Designing an antibody Fv against the sulfur carrier protein ThiS

An aspartate on a helix stands out in this site on ThiS, a sulfur carrier protein from Actinomycetes. It lies between an exposed strand and a hydrophobic patch. The binder is an antibody Fv whose residues are marked HC (heavy chain) or LC (light chain) and numbered sequentially along each chain. Unmarked residues belong to the target.

Target sequence: MSRMQLVVNAVTADVDDAATIADVVRDLAGIAEPRGVAVALNGAVVPKASWAETRPADGDTIDVLTAVQGG

Starting design: VH: QVQLVQSGAEVKKPGASVKVSCKASGYTFTDYGINWVRQAPRQGLEWMGMINPNSGLRYYAQKFKDRVTMTRDTSTSTVYMELSSLRSEDTAVYYCARNDPVIGFLYVFDYWGQGTLVTVSS VL: DIVMTQTPLSLSVTPGQPASISCRSSESLQFSEDIYALYWYLHKPGQPPQLLIYLASNRASGVPDRFSGSGSGTDFTLKISRVEAEDVGVYYCMQDLDGPSTFGGGTKVEIK

Modelled complex:
Amino acid sequence: MSRMQLVVNAVTADVDDAATIADVVRDLAGIAEPRGVAVALNGAVVPKASWAETRPADGDTIDVLTAVQGG
Amino acid sequence: QVQLVQSGAEVKKPGASVKVSCKASGYTFTDYGINWVRQAPRQGLEWMGMINPNSGLRYYAQKFKDRVTMTRDTSTSTVYMELSSLRSEDTAVYYCARNDPVIGFLYVFDYWGQGTLVTVSS
Amino acid sequence: DIVMTQTPLSLSVTPGQPASISCRSSESLQFSEDIYALYWYLHKPGQPPQLLIYLASNRASGVPDRFSGSGSGTDFTLKISRVEAEDVGVYYCMQDLDGPSTFGGGTKVEIK
């Protein structure tokens, strides 16, 4: 199975090369249900409606934040 | 009750690999991420990475990204951490620890395994 | 990586006396208004680490009320109001605001 590496919130993520933004968000949330989740792919906002269809490429940077976070 | 039981102590030579197991029980295995944290002699705690057992996605500290592989077997509720190209500096007690969500994407390590001593010596 | 600096490196405390441990981060740990991604763990010899304080000031379940956490921004403190023999071990602060999660160097607490 082909793997790729992403940078997710400043750490290396080793994922299936077919992984989507939705997969990463679900994975980071685990059983938590955070509100107001925002995602940037290489600095560009990815709307929630597009998460399931957006496949990052090897070496891409993903930032995942919640609305309560002042970061 | 939640329990994380790790494999036994290992002695390895420089250049070898080690694979440490962490068997979970007392909860739904796929609901919580598992971290690996180590402590070398006379050193503090060092986070190595995390695996989400549901997806199999793994997150590595940059220091370890080229030498560590984390895997899981959902049929046995077990996670594994393999560290390759071992050096004497890798002598440490290795712990697995369960993520418990707090707020947003913040987590605490609520349950820990008993630790696995890995000794790297010639 | 966010660097966590603890002081002192060790404490030798008379039983029943207070102890105070400082943790300083290289960047603000503010997650949101009044919430800081700062945690305290106690590591007793022969045992895995145990959680004491989460989000800077909240005691974990089962932790005695003689433990308290405070601080904001980059400066945080763990206090033990009356040190008991069972409190000996190495105390670590940790942050998880930004990856990777990082620990302070530890503060060893001993009874004299």

All structures and binding effects here are computed, not measured. Each step mutates the working design, meaning the best so far, and carries forward only if predicted binding improves.

Step 1. Q: What does LC Gly99Tyr do to affinity? A: It lowers predicted affinity sharply. The CDR-L3 glycine makes a backbone hydrogen bond with target Asn9, and the variant cannot be placed reliably. Such a close approach may leave no room for a ring.

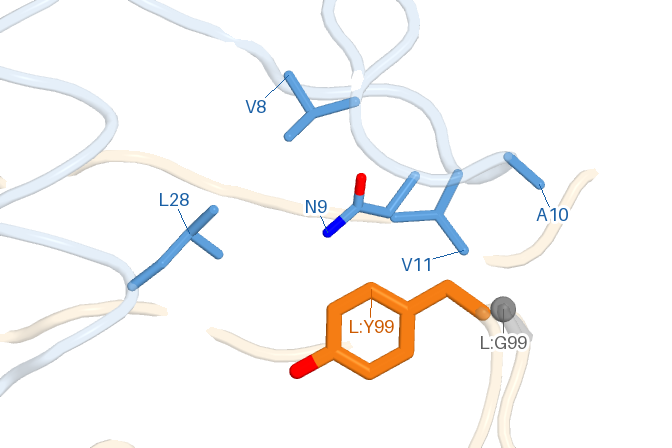
LC Gly99Tyr laid onto the earlier pose, with the old residue gray, the new one orange and target residues, including Asn9 and Val11, blue. Only one of the repeated predictions is pictured each time, with dashes for its possible hydrogen bonds; the discussion ignores those that don't recur across predictions.

Step 2. Q: Keep, cut or indifferent on LC Phe31Tyr? A: Indifferent; predicted binding is flat. In CDR-L1, phenylalanine rests against target Val68 and Gln69 and bonds to Gly70 through the backbone. Tyrosine instead meets Thr66 and Val68, apparently an even trade.

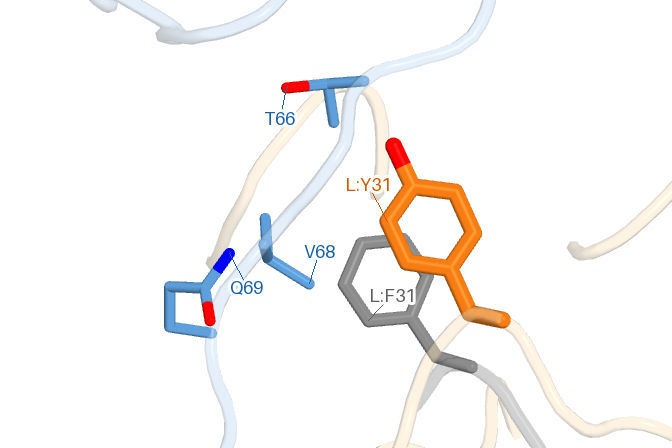
LC Phe31Tyr beside target Thr66, Val68 and Gln69.

Step 3. Q: Would HC Phe105Trp with LC Phe31Asn be worth keeping? A: No, predicted binding declines steeply. HC Phe105, in CDR-H3, covers the largely hydrophobic patch of target Leu28, Ala29, Pro34, Val37, Val64 and Thr66, while LC Phe31 lies against Val68 and Gln69. Replacing both leaves no dependable binding geometry, and this step cannot divide the blame.

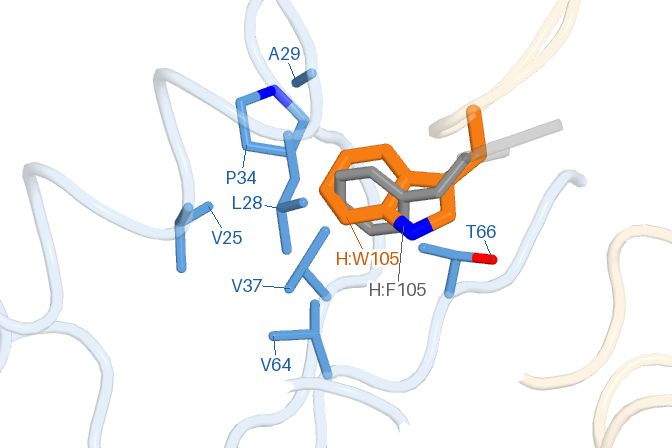
HC Phe105Trp among target Leu28, Pro34, Val37 and Val64.

Step 4. Q: Does HC Tyr59Asn bind better or worse than the working design? A: Far worse, by prediction. This CDR-H2 tyrosine hydrogen-bonds to the helix aspartate, target Asp27, and touches Val8, Val11, Ala13 and Leu28. The variant's placement is uncertain, but asparagine is probably too short to do both jobs.

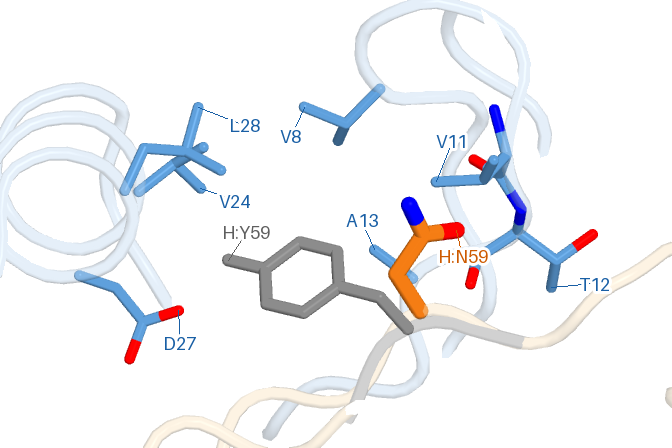
HC Tyr59Asn laid onto the earlier pose, near target Val11, Ala13, Asp27 and Leu28.

Step 5. Q: Can I order HC Gly104Pro with HC Tyr107Trp without losing binding? A: Yes, binding is expected to improve greatly, and both mutations enter the working design. In CDR-H3, glycine only grazes the target, whereas proline sits against target Ile31 and may stiffen the loop. Tryptophan keeps tyrosine's hydrogen bond to the Leu28 backbone, drops the one to Ala29, and leans on Leu28 and Gly30. HC Phe105 gains a backbone bond with Ala29. This step alone cannot credit either mutation.

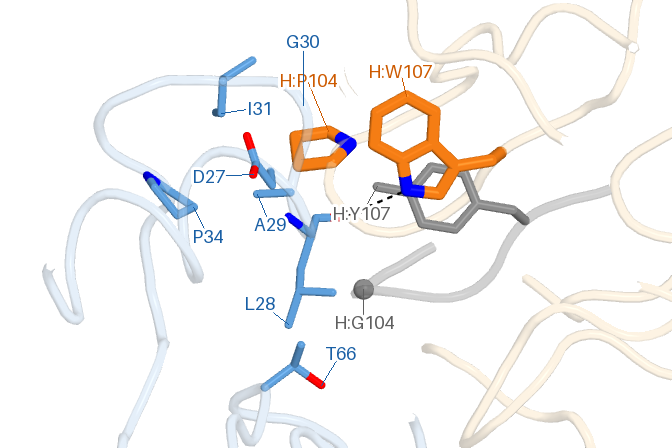
HC Gly104Pro and HC Tyr107Trp beside target Leu28, Ala29, Gly30 and Ile31.

Step 6. Q: What do HC Pro104Met and HC Phe105Met do to affinity? A: Together they lower predicted affinity sharply. HC Met104 leaves target Ile31 for part of the patch the ring covered, and HC Met105 reaches only Leu28 and Val64, without the backbone bond to Ala29. Flexible chains seem poor substitutes for rigid rings here.

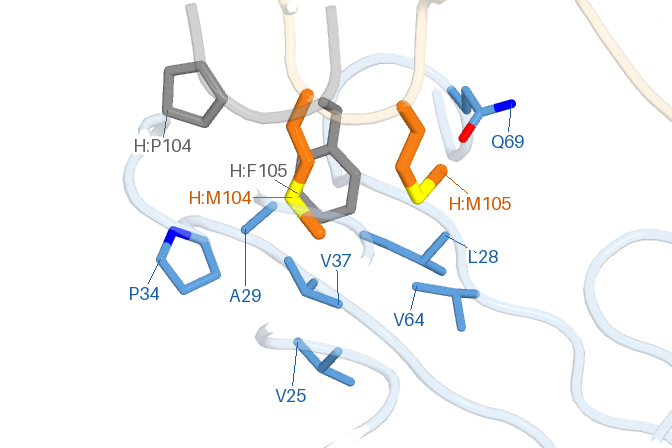
HC Pro104Met and HC Phe105Met near target Leu28, Pro34, Val37 and Val64.

Step 7. Q: Keep, cut or indifferent on HC Tyr59Lys with LC Leu97Ser? A: Cut; predicted binding worsens. Lysine holds none of tyrosine's contacts with target Ala13 and Asp27, the binder shifts, and HC Arg58 loses its salt bridge to Asp14. LC position 97 makes no lasting contact either way, so the lysine is the likelier cause, though it is not tested alone.

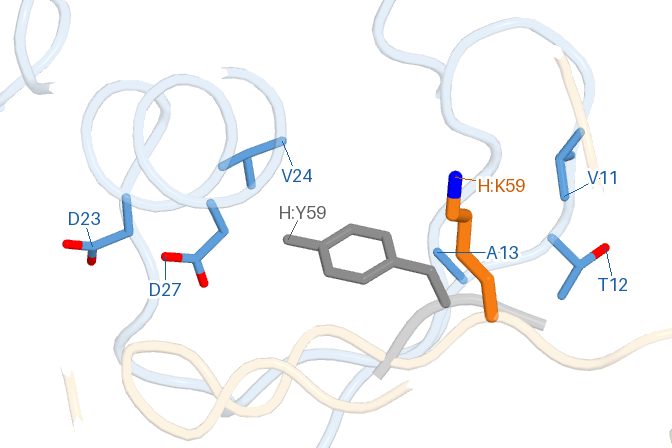
HC Tyr59Lys near target Val11, Ala13 and Asp27.

Step 8. Q: Would HC Tyr59Arg be worth keeping? A: No, modelled binding declines. Arginine bonds to the backbone of target Val8 and touches Val11 and Leu28, but gives up Ala13 and Asp27. A positive charge near an aspartate does not guarantee a salt bridge.

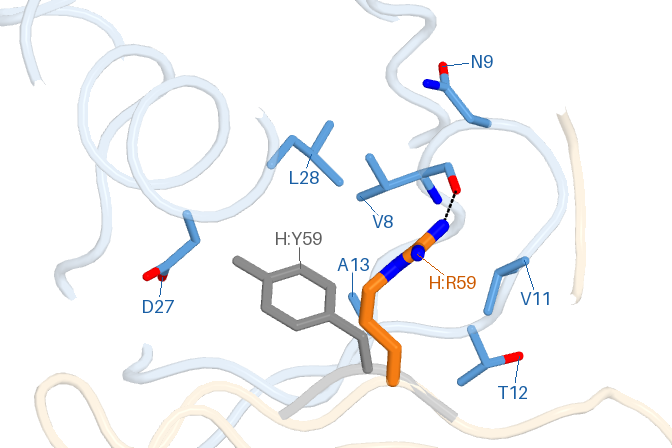
HC Tyr59Arg with target Val8, Val11, Asp27 and Leu28.

Step 9. Q: Does LC Leu97Arg leave binding better or worse? A: Neither; predicted binding is about equal. Neither side chain engages the target consistently from this CDR-L3 position, which probably explains the tolerance.

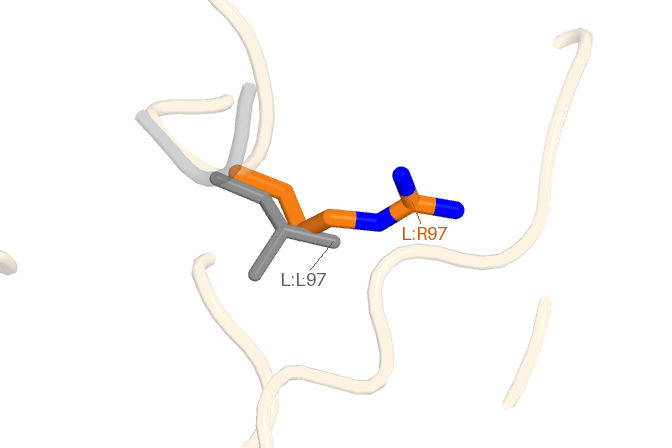
LC Leu97Arg, with no target residue close enough to draw.

Step 10. Q: Can I order HC Phe105Trp alone without losing binding? A: No, a large drop is predicted. Tryptophan touches the same patch as phenylalanine and keeps the backbone bond with target Ala29, so the contacts do not explain the loss. The larger ring may fit less comfortably.

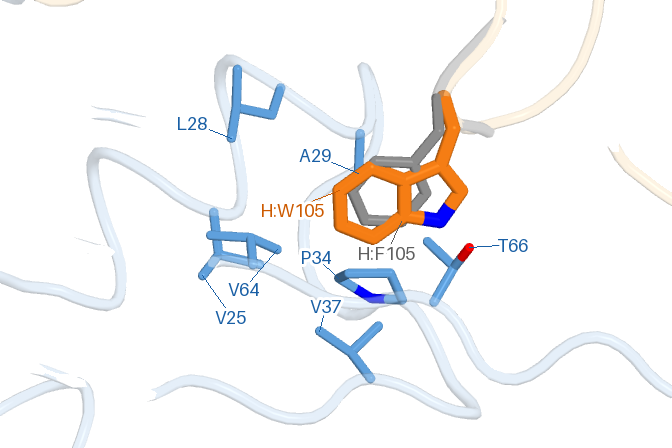
HC Phe105Trp against target Leu28, Ala29, Pro34, Val37 and Val64.

Step 11. Q: What do LC Ser32Leu and LC Asp98Ser do to affinity? A: They lower predicted affinity. In CDR-L1, leucine presses on target Val68, which serine only brushes. In CDR-L3, the aspartate's faint contact with Asn9 disappears. These small changes neither account for the decline nor single out a mutation.

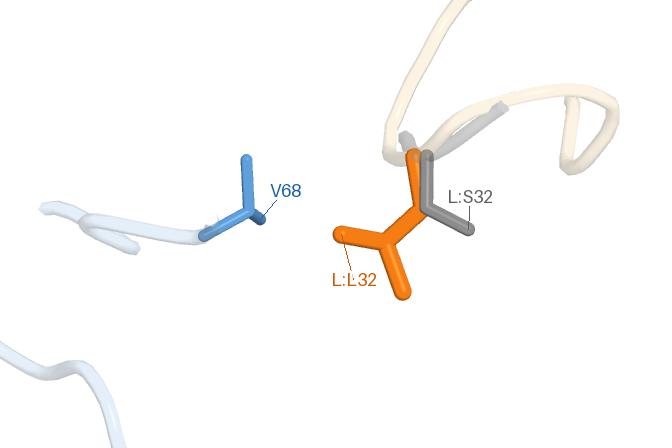
LC Ser32Leu beside target Val68.

Step 12. Q: Keep, cut or indifferent on HC Arg58Thr with HC Phe105Gly? A: Cut; computed binding is much worse. Threonine cannot replace the CDR-H2 arginine's salt bridge to target Asp14, and glycine has no side chain to cover the hydrophobic patch. No reliable complex emerges, and either loss could contribute.

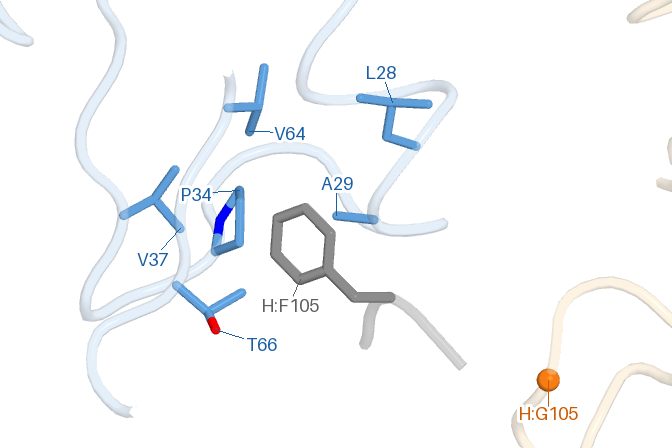
HC Phe105Gly laid onto the earlier pose, facing target Leu28, Pro34, Val37 and Val64.

Step 13. Q: Would HC Leu57Thr with LC Gln30Met be worth keeping? A: Not especially; predicted binding barely changes. In CDR-H2, threonine retains leucine's contact with target Val15 but not Asp23. In CDR-L1, methionine just reaches Gln69, where glutamine has no regular partner. Leucine's full bulk appears dispensable.

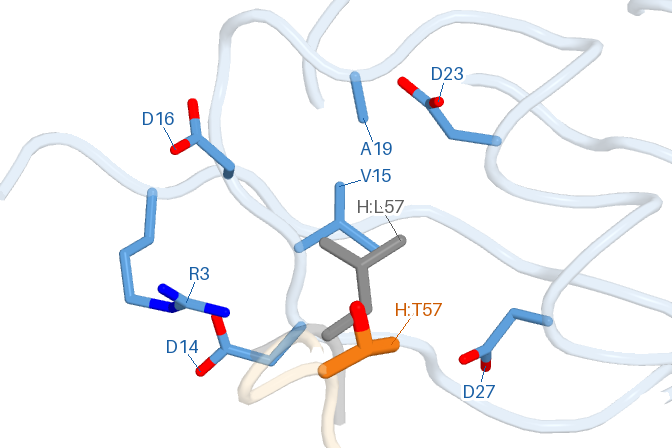
HC Leu57Thr near target Val15, Asp16, Asp23 and Asp27.

Step 14. Q: Does HC Trp107Tyr leave binding better or worse? A: Better, by prediction, and tyrosine returns to the working design. Both rings touch target Leu28 and bond to its backbone, but tyrosine also bonds to the backbone of Gly30, which tryptophan merely rests against. The design now differs from the start only by HC Gly104Pro, so the gain in step 5 traces to the proline.

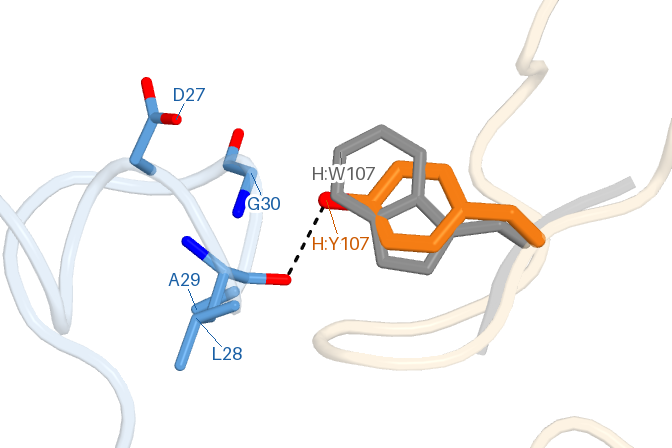
HC Trp107Tyr beside target Leu28, Ala29 and Gly30.

Step 15. Q: Can I order HC Leu57Asn without losing binding? A: Yes, binding is expected to improve, and the mutation joins the working design. Leucine lies against target Val15, Val24 and Asp27. Asparagine keeps Val15 and hydrogen-bonds to Asp27 and the Asp16 backbone. Its amide seems to suit this polar spot, making bonds that threonine does not make in step 13.

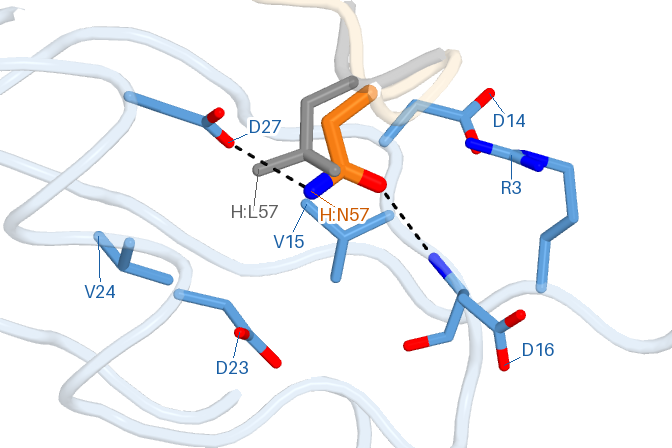
HC Leu57Asn with target Val15, Asp16 and Asp27.

Step 16. Q: What does LC Asp98Trp do to affinity? A: Nothing meaningful; predicted affinity holds steady. Aspartate only skims target Asn9, whereas tryptophan has a backbone hydrogen bond to it and spreads over Val64, Leu65 and Thr66. Meanwhile HC Phe105 loses Thr66, which may offset the added surface.

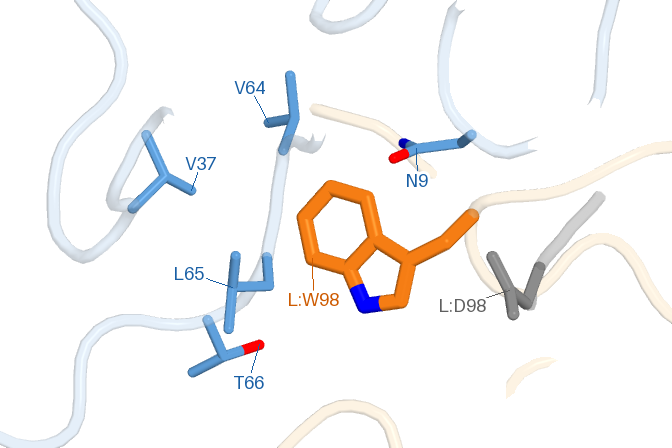
LC Asp98Trp near target Asn9, Val64, Leu65 and Thr66.

Step 17. Q: Keep, cut or indifferent on HC Tyr59Arg, now alongside HC Asn57? A: Cut; predicted binding worsens greatly. Arginine again exchanges target Ala13 and Asp27 for Val11 and Leu28, this time without the bond to Val8. Losing tyrosine's hold on Asp27 is a plausible cause in both settings.

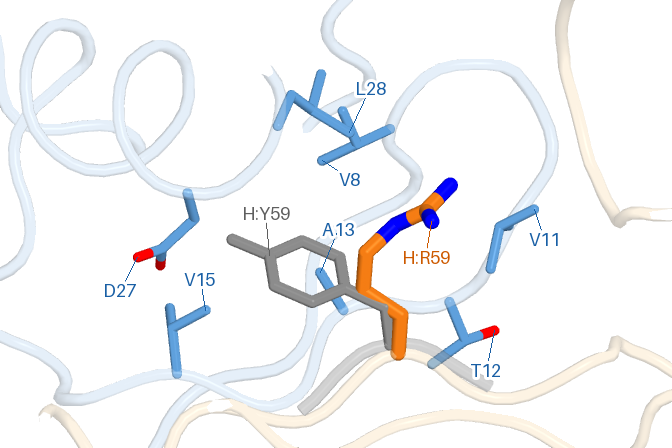
HC Tyr59Arg among target Val11, Ala13, Asp27 and Leu28.

The best design overall comes from step 15. It differs from the start by HC Leu57Asn and HC Gly104Pro, and is predicted to bind far better, with a confidently modelled interface.

Final design: VH: QVQLVQSGAEVKKPGASVKVSCKASGYTFTDYGINWVRQAPRQGLEWMGMINPNSGNRYYAQKFKDRVTMTRDTSTSTVYMELSSLRSEDTAVYYCARNDPVIPFLYVFDYWGQGTLVTVSS VL: DIVMTQTPLSLSVTPGQPASISCRSSESLQFSEDIYALYWYLHKPGQPPQLLIYLASNRASGVPDRFSGSGSGTDFTLKISRVEAEDVGVYYCMQDLDGPSTFGGGTKVEIK

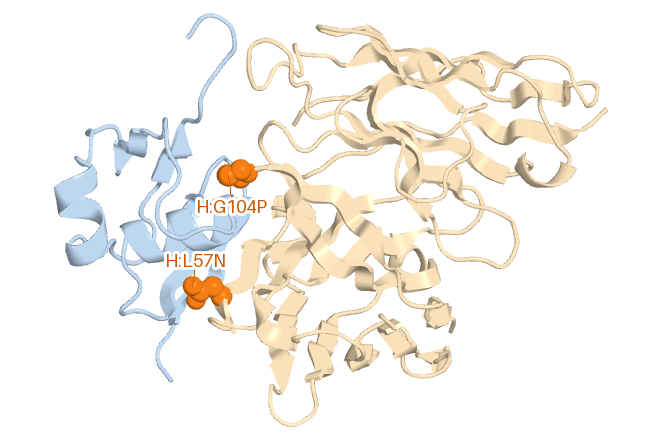
The final complex, with the target pale blue, the binder pale orange and the side chains at HC Leu57Asn and HC Gly104Pro as orange spheres.

What does ThiS want from a binder? At the hydrophobic patch and adjoining loop, the predictions favor a closely fitted CDR-H3. HC position 105 does best with phenylalanine, HC 104 with proline against target Ile31, and HC 107 with tyrosine bonding to the backbone of Leu28 and Gly30.

Around target Asp27, they favor neutral hydrogen-bond donors: HC Tyr59 and HC Asn57, accompanied by the unvaried HC Asn52. Along the exposed strand, HC Arg58 and HC Tyr60 pair with the backbone of target Asp14 and Thr12, and the arginine adds a salt bridge, though no step isolates its value.

The predictions argue against asparagine or positive side chains at HC 59, tryptophan at HC 105, and a bulky ring at LC 99. Methionine and glycine at HC 105 also fare poorly, though only paired mutations test them. The light chain tolerates tyrosine at LC 31, arginine at LC 97 and tryptophan at LC 98, but none of these improves predicted binding, even where it adds contact.